The target is a DUF6894 domain-containing protein from Methylobacterium.

Target sequence: MQRYFFDLSAGAWQCRDDIGLILCSQDEIRAEATRTAIAFAGAGLSGADLSDLKVRVRDRAGEPVMTVSLALTVRGPEEPVRLGLAPRPARPRMVRAA

Starting nanobody, numbered sequentially: QVQLVESGGGLVQAGGSLRLSCAASGFTVSRNFMGWYRQAPGKQRELVAAILDDGRTFYADFVKGRFTISRGNAKNTVYLQMNSLSVEDTAVYYCATNYDEGGGSGRMDYWGQGTQVTVSS

Computed backbone of the complex, before any changes:
């Protein structure tokens, strides 16, 4: 086991992790990188495309270990099969607070 | 019902300090992501600092060691200590969280009303 550091970026926004976590396996590292990415995506990368969010993991020597990237795809509703005449209205994107 | 209320903003001269507070109700700050964001006129809102549920803190690179995020769990409050302020720090500062209240709405972003910080030269 050793200490791993979870640096974030989203567009021009950059954040270095100077604390890190002590972890023992690649599965633990992936889980923590994923949790970190989801926490930041959910709590507001104001103005950043979610596909721009990256968590880059490095070890104590500064060597890269893995990168987790998040992507968001927003699609309108598929047209339902209907016996009626009215189409279903398109679902708006979820609005994050600006 | 989740509420976030910022306070501590105001007018300060360059080089000065301010301490922002974000009082939370309806959830526990120590169990959730908490972030401070800012928005200057004509700019997009940007993350300044964050504290995760495990206590790790993250700072935007433009902070350059001048700000400290912390939480007071007994008061259910998150703080932003801002030192060595410059004109570029002038903005409305917001605290925010992403929280699932239950009841089918899923996780939602919650924002405070904002507090104005103005740094004069």
């Amino acid at each position: 086991m050793q200490r791993y550091f979870f640096d974030l970026s989203a567009g021009a926004w950059q954040c270095r992790d100077d604390i890190g976590l002590i972890l023992c396996s690649q599965d633990e590292i992936r889980a923590e990188a994923t949790r970190t990415a989801i926490a930041f995506a959910g709590a507001g990368l104001s103005g950043a495309d979610l596909s721009d969010l990256k968590v880059r993991v490095r070890d104590r020597a500064g060597e890269p270990v893995m990168t987790v990237s998040l992507a968001l795809t927003v699609r309108g509703p598929e047209e339902p099969v209907r016996l009626g005449l009215a189409p279903r209205p398109a679902r708006p994107r979820m609005v994050r607070a600006a | 019902q989740v509420q976030l209320v910022e306070s501590g903003g105001g007018l300060v001269q360059a080089g000065g300090s301010l301490r922002l507070s974000c009082a939370a109700s309806g959830f526990t700050v120590s169990r959730n992501f908490m972030g401070w964001y800012r928005q200057a006129p004509g700019k997009q809102r940007e993350l300044v600092a964050a504290i995760l549920d495990d206590g790790r803190t993250f700072y935007a690179d433009f902070v350059k060691g001048r700000f400290t995020i912390s939480r007071g769990n007994a008061k259910n409050t998150v703080y932003l200590q801002m030192n060595s302020l410059s004109v570029e720090d002038t903005a409305v500062y917001y605290c925010a969280t992403n929280y699932d209240e239950g009841g089918g709405s899923g996780r939602m972003d919650y924002w405070g009303q904002g507090t104005q910080v103005t740094v004069s030269s």

None of these binders has been made or assayed; all structures and binding effects are predictions.

## Mutant 1: Y59P

The binder's Y59, in CDR2, lightly brushes target Q14, C15 and R16. With proline in its place, predicted binding is much stronger, and this mutant becomes the working design.

P59 only grazes target C15, while binder M108 gains contact with target A43. These contacts hardly explain so large a gain. Proline restricts the backbone and may hold neighboring binder residues in a shape that suits the target.

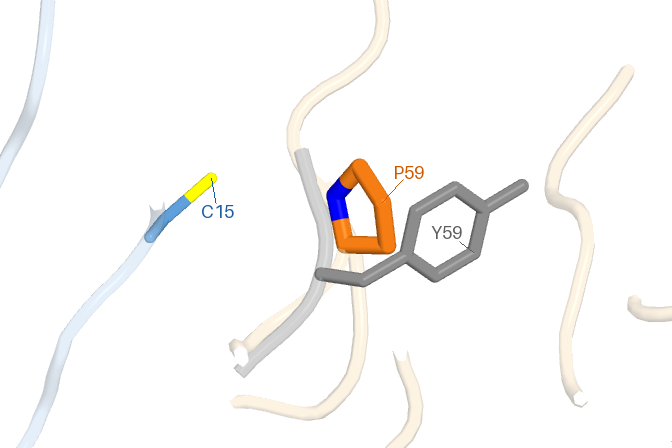
Y59P beside target C15, with the old side chain gray, the new one orange and the target blue. Dashes in these pictures mark polar contacts in a single prediction; the description keeps to bonds found in a majority of the models.

## Mutant 2: R56G and M108W

In CDR2, R56 lies against target L21, forms a salt bridge with E32 and hydrogen-bonds to T36, despite the nearby positive charge of R35. In CDR3, M108 touches target A43 and shares a backbone hydrogen bond with G42. Replacing them with glycine and tryptophan is predicted to impair binding severely.

The mutant cannot be placed reliably on the target. Losing arginine's interactions or adding tryptophan's bulk could each be responsible, and neither replacement is kept.

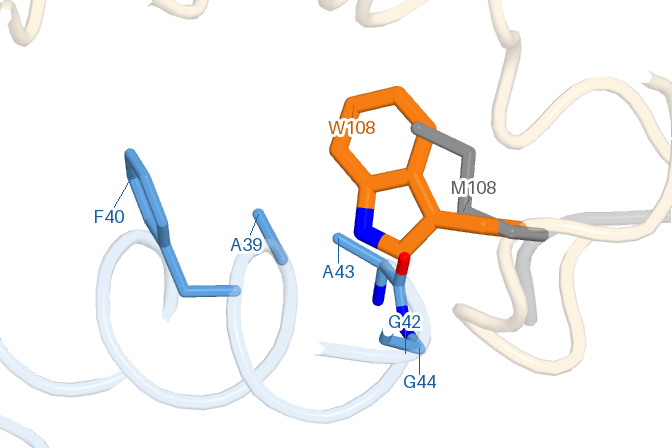
M108W overlaid on the earlier pose, near target A39, F40, G42, A43 and G44.

## Mutant 3: A50S and R56N

Serine replaces CDR2 residue A50, which touches target F40, and asparagine replaces R56, the partner of target L21, E32 and T36. Predicted affinity falls sharply.

No dependable binding arrangement emerges. Serine brings a hydroxyl to a nonpolar contact, and asparagine lacks arginine's reach and charge, so either might contribute.

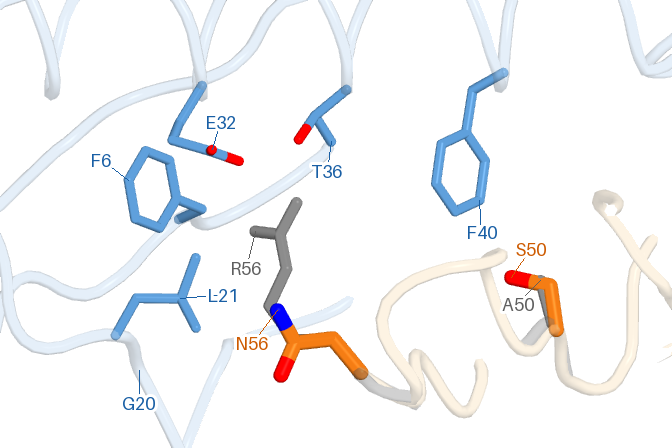
A50S and R56N overlaid on the earlier pose, with target L21, E32, T36 and F40.

## Mutant 4: N98D and D109A

Neither N98 nor D109, both in CDR3, holds a steady target contact in the working design. Changing them to aspartate and alanine is computed to be favorable, and both replacements are carried forward alongside Y59P.

The new residues also lack steady contacts, leaving the gain unexplained. Moving a negative charge across the base of CDR3 may alter the loop's shape, but neither replacement can be credited alone.

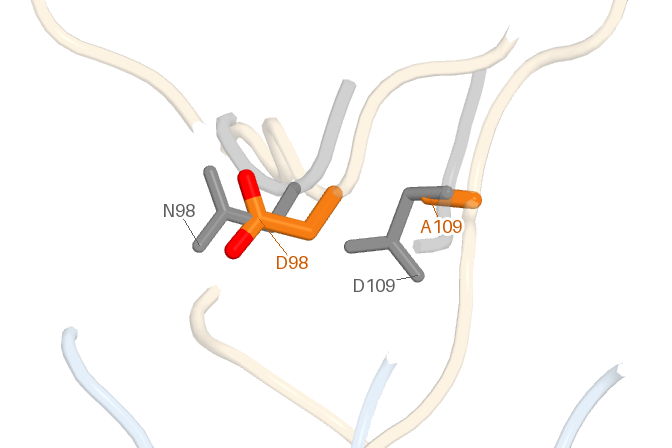
N98D and D109A, with no target residue near enough to draw.

## Mutant 5: D54E and R56S

In CDR2, D54 forms a salt bridge with target R35 near the like-charged E32, while binder R56 pairs with that glutamate. With glutamate at 54 and serine at 56, the mutant is predicted to bind far worse.

Its position on the target is unresolved. Removal of R56 is the feature shared with mutants 2 and 3, making it the likelier cause, although the longer acid could also matter.

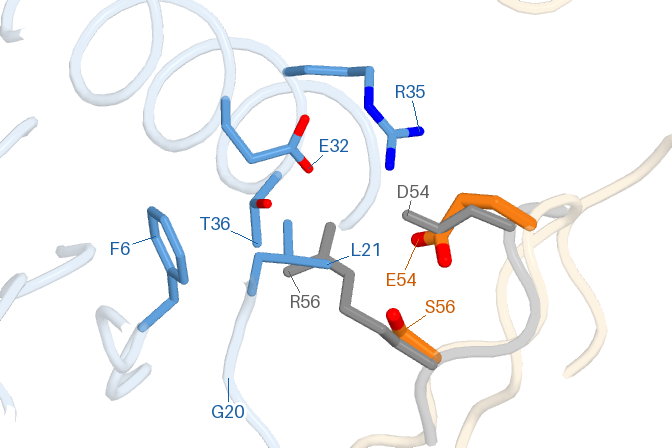
D54E and R56S overlaid on the earlier pose, near target L21, E32, R35 and T36.

## Mutant 6: G102W

Tryptophan replaces G102, a CDR3 residue without a lasting target contact. Predicted binding is essentially unchanged, and the working design keeps glycine.

W102 finds no steady partner either, which probably explains why its large ring adds nothing.

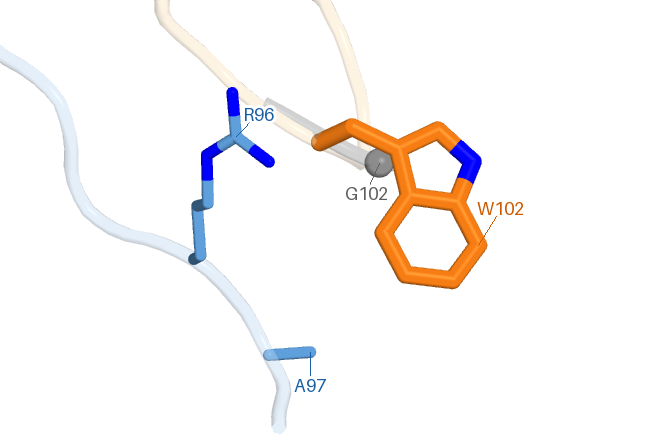
G102W with target R96 and A97.

## Mutant 7: F58K

The ring of F58, in CDR2, rests against target L8, C15 and F40. Lysine here is computed to be unfavorable.

K58 still reaches target C15 and F40 but loses L8. Binder F33 also loses target A39, and binder R56 loses its hydrogen bond to target T36. A flexible, charged chain probably fills this hydrophobic patch less well than a ring.

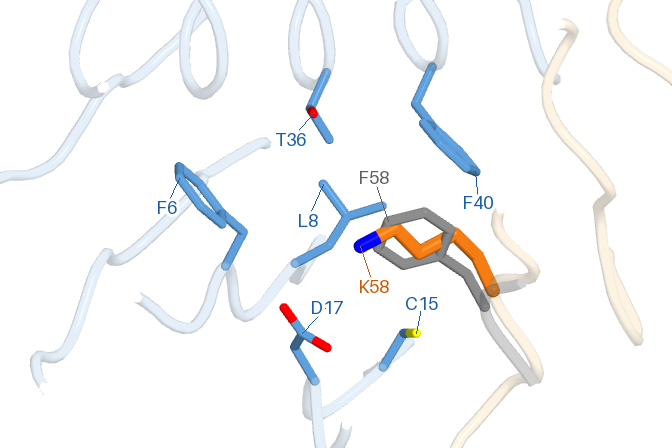
F58K among target F6, L8, C15, D17, T36 and F40.

## Mutant 8: F33S

F33, in CDR1, covers target A39, F40 and A43 along a helix. When it becomes serine, predicted binding is much weaker.

S33 retains only target A43, and the binder shifts. Its A50 and L52 leave target F40, and its Y37 loses a hydrogen bond to the A43 backbone. New contacts from binder D61 and K64 to target R16 do not compensate. The ring appears to seat the surrounding interface on the helix.

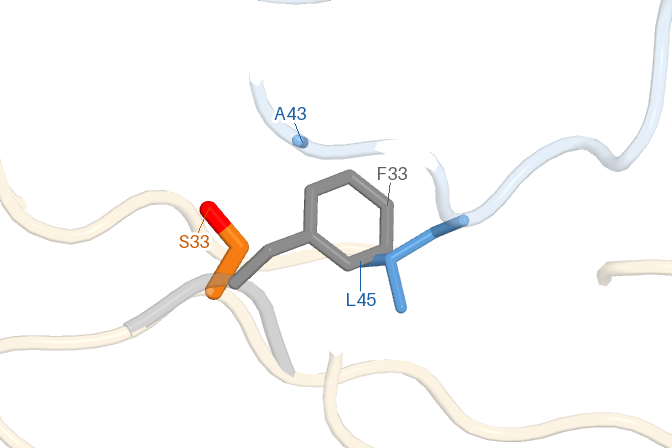
F33S near target A43 and L45, with the old binder overlaid on the new pose.

## Mutant 9: R107Y

R107, in CDR3, only skims target G42. Tyrosine leaves predicted affinity about level and is not adopted.

Y107 settles against target G42 and L45, suggesting that extra contact in this area is worth little by itself.

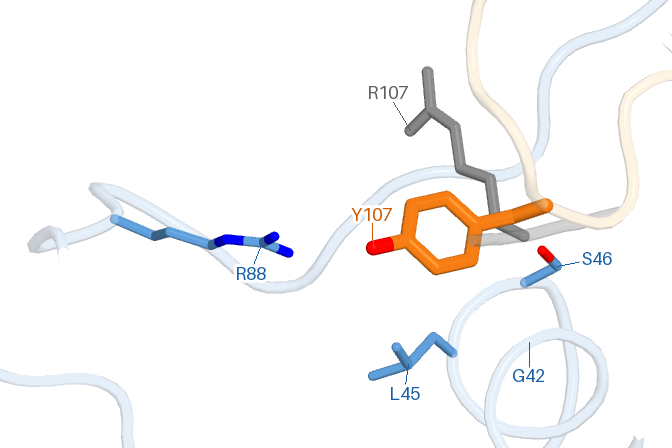
R107Y near target G42, L45, S46 and R88, with the old binder overlaid on the new pose.

## Mutant 10: F33Y

This replacement adds a hydroxyl to the CDR1 ring that meets target A39, F40 and A43. The mutant is predicted to bind worse.

Y33 keeps target F40 and A43 but loses A39. The hydroxyl may be awkward to accommodate against this nonpolar surface, though keeping a ring costs less than shrinking to serine.

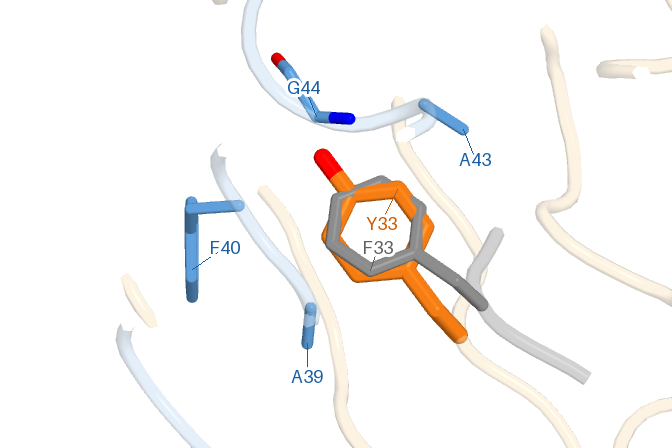
F33Y against target A39, F40, A43 and G44.

## Mutant 11: G103M

G103, in CDR3, has no persistent contact with the target. Replacing it with methionine makes no appreciable difference to predicted binding, so glycine stays.

M103 is likewise unengaged. As at position 102, the added hydrophobic side chain seems to have nothing to bury itself against.

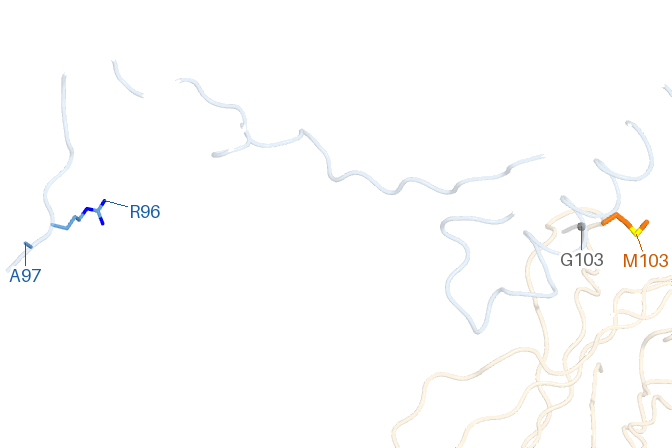
G103M with target R96 and A97.

## Mutant 12: P59Y

P59, which grazes target C15 from CDR2, reverts to the starting tyrosine. Predicted affinity falls steeply.

Y59 brushes target Q14, C15 and R16. Binder D61 loses its contact with target C15 and its hydrogen bond to the R16 backbone, and binder F33 loses target A39. The reversal agrees with mutant 1 and suggests that proline acts indirectly, through the binder's conformation.

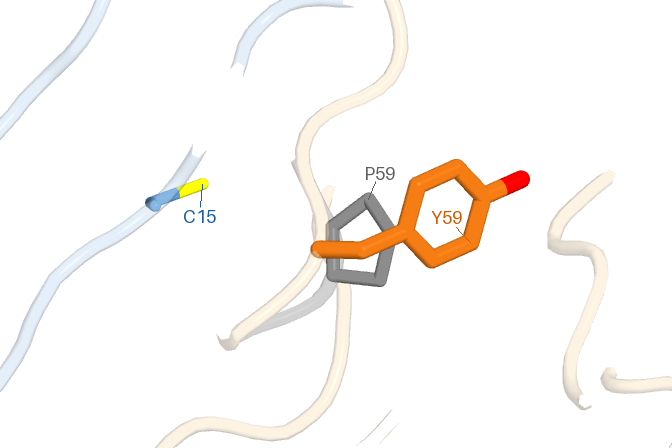
P59Y beside target C15.

## Mutant 13: P59Y and R107P

The same reversion comes with proline at CDR3 position 107; the outgoing P59 and R107 lightly touch target C15 and G42, respectively. The pair is predicted to impair binding.

Y59 skims target Q14 to R16, and P107 skims G42. Binder D61 again loses target C15 and R16, while binder R56 and T57 gain target G20 and I19, respectively. The penalty is smaller than for P59Y alone, so R107P may offset part of it.

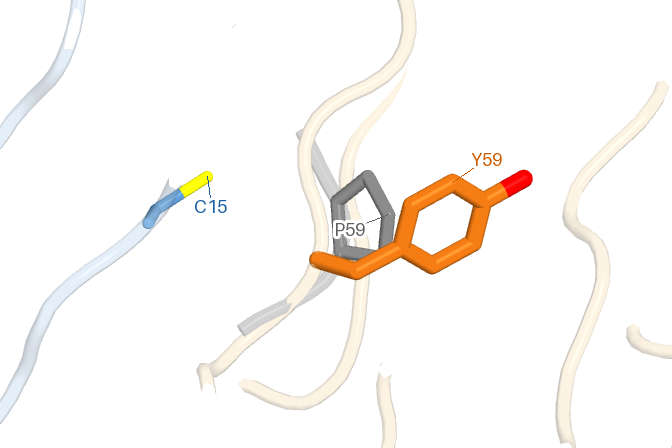
The P59Y replacement of this pair, beside target C15.

## Mutant 14: P59Y and R107S

Here tyrosine and serine replace P59 and R107, with their faint contacts to target C15 and G42. This combination is computed to be strongly unfavorable.

Both new residues make only glancing contacts, but the binder shifts. Its D54 gains target L21 and its R56 gains I19 and G20. Meanwhile its L47 loses a backbone hydrogen bond to target W13, and its D61 loses target C15 and R16. The missing proline is probably enough to account for the outcome.

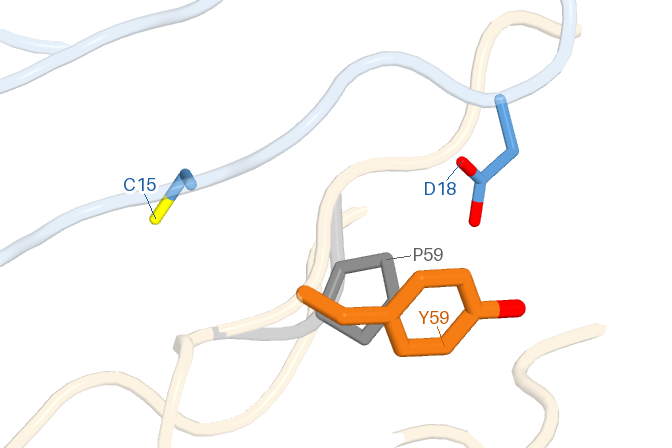
P59Y with target C15 and D18.

## Mutant 15: A50M and D53W

In CDR2, A50 touches target F40 and D53 forms a salt bridge with target R35. With methionine and tryptophan at these positions, predicted binding is far weaker.

M50 contacts target F40 and A43, and W53 lies against R35 and A39 without the salt bridge. Binder L52 loses target F40, binder D61 loses target C15, and binder L47 loses its hydrogen bond to target W13. Added bulk may displace neighboring contacts, and the lost charge pair may also matter; the two replacements cannot be judged separately.

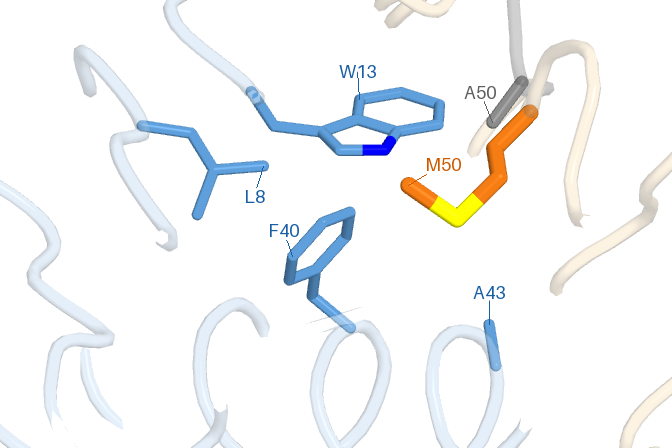
A50M among target L8, W13, F40 and A43.

## Mutant 16: R56V

Valine replaces R56, the CDR2 partner of target L21, E32 and T36, with no accompanying change. The mutant is predicted to bind much worse.

No reliable pose is found, and this time position 56 alone is responsible. Like glycine, asparagine and serine, valine is short and uncharged. The site probably needs arginine's combination of reach, positive charge and hydrogen bonding.

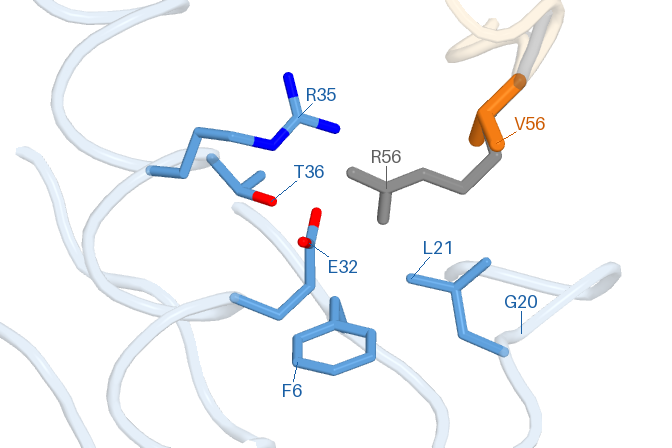
R56V overlaid on the earlier pose, near target L21, E32, R35 and T36.

## Mutant 17: F33S and G104L

Serine replaces the CDR1 ring over target A39, F40 and A43, and leucine replaces G104, which has no steady contact from CDR3. Predicted affinity falls by a wide margin.

S33 just reaches target A43, and L104 finds no lasting partner. The binder shifts: its A50 trades target F40 for L45, its L52 also leaves F40, and its Y37 loses the hydrogen bond to A43. The resemblance to mutant 8 points to F33S as the main cause.

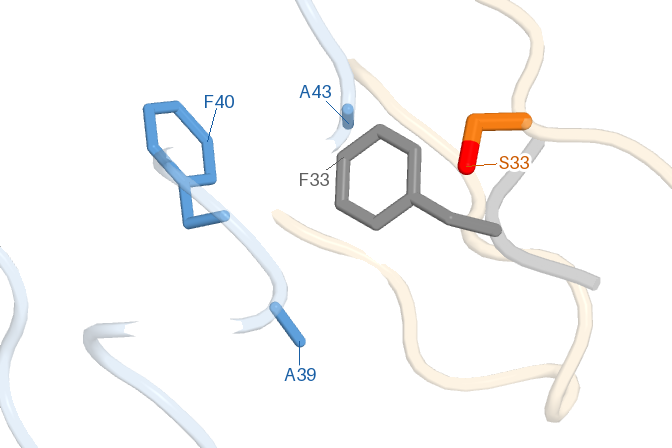
F33S with target A39, F40 and A43.

## Mutant 18: R56N and R107H

R56, which engages target L21, E32 and T36, becomes asparagine, while R107, at the fringe of target G42, becomes histidine. Together they are computed to be highly unfavorable.

The complex is too uncertain for contacts to be assigned. Because position 107 tolerates tyrosine and every mutant lacking R56 fares badly, R56N is the likelier cause.

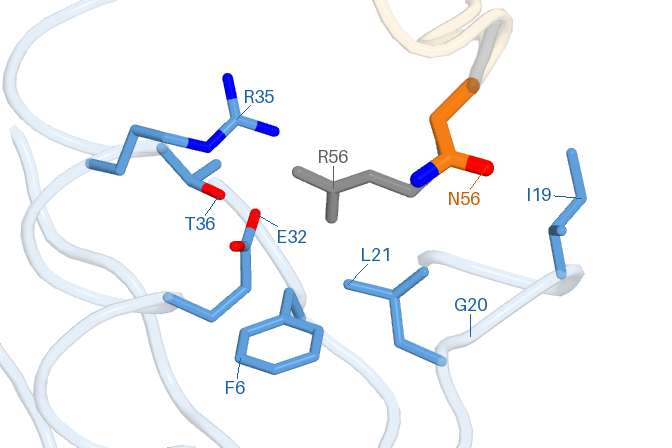
R56N overlaid on the earlier pose, near target I19, L21, E32, R35 and T36.

## Mutant 19: F58Y

Tyrosine replaces F58, the CDR2 ring against target L8, C15 and F40. Predicted binding stays about the same, and the working design retains phenylalanine.

Y58 preserves those contacts, adds target D17 and hydrogen-bonds to the backbone of target F6. Binder D54 gains target L21 and binder R56 gains I19 and G20, while binder D61 loses target C15 and R16. Gains and losses may cancel. Set beside lysine, the result suggests that the aromatic ring is what matters here.

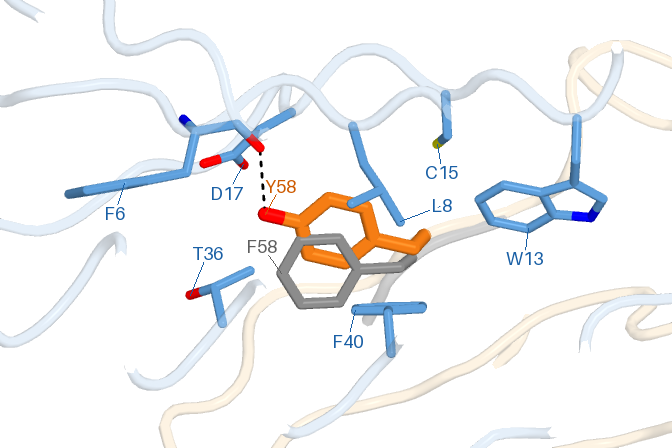
F58Y among target F6, L8, C15, D17 and F40.

## What the target wants from a binder

The best design carries Y59P, N98D and D109A. It is predicted to bind much better than the starting nanobody, with moderate confidence in the modelled interface.

Final sequence: QVQLVESGGGLVQAGGSLRLSCAASGFTVSRNFMGWYRQAPGKQRELVAAILDDGRTFPADFVKGRFTISRGNAKNTVYLQMNSLSVEDTAVYYCATDYDEGGGSGRMAYWGQGTQVTVSS

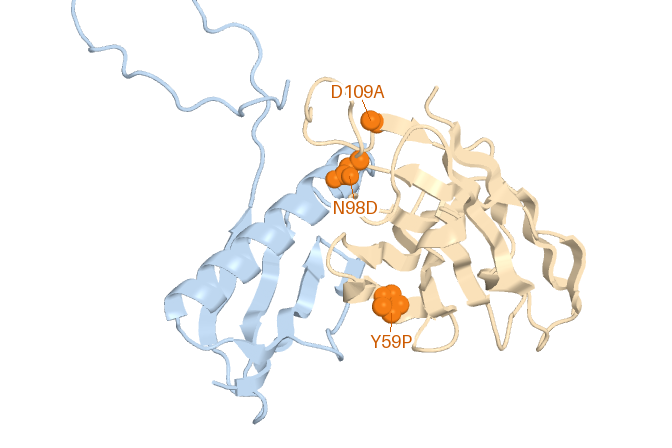
The final complex, with the target pale blue, the binder pale orange and the side chains of Y59P, N98D and D109A as orange spheres.

The predictions favor a close nonpolar fit around target F40, supplied by binder F33, L47, A50, L52 and F58. Position 33 does best with phenylalanine, since both serine and tyrosine weaken predicted binding. Position 58 accepts phenylalanine or tyrosine but disfavors lysine.

Beside this patch, they favor arginine at binder position 56, reaching target L21, E32 and T36. Binder D53 and D54 pair with target R35 and, like the small A50, are best retained, though these three are changed only in double mutants. Hydrogen bonds from binder Y37, L47, D61 and M108 complete the modelled interface.

Proline is strongly favored over tyrosine at binder position 59, and D98 with A109 is favored as a pair, despite little direct contact. Large hydrophobic replacements at 102, 103 or 107 bring no predicted gain. The changes to avoid are shortening R56, removing the ring at 33 or 58, restoring Y59, and introducing bulk at 50 and 53 together.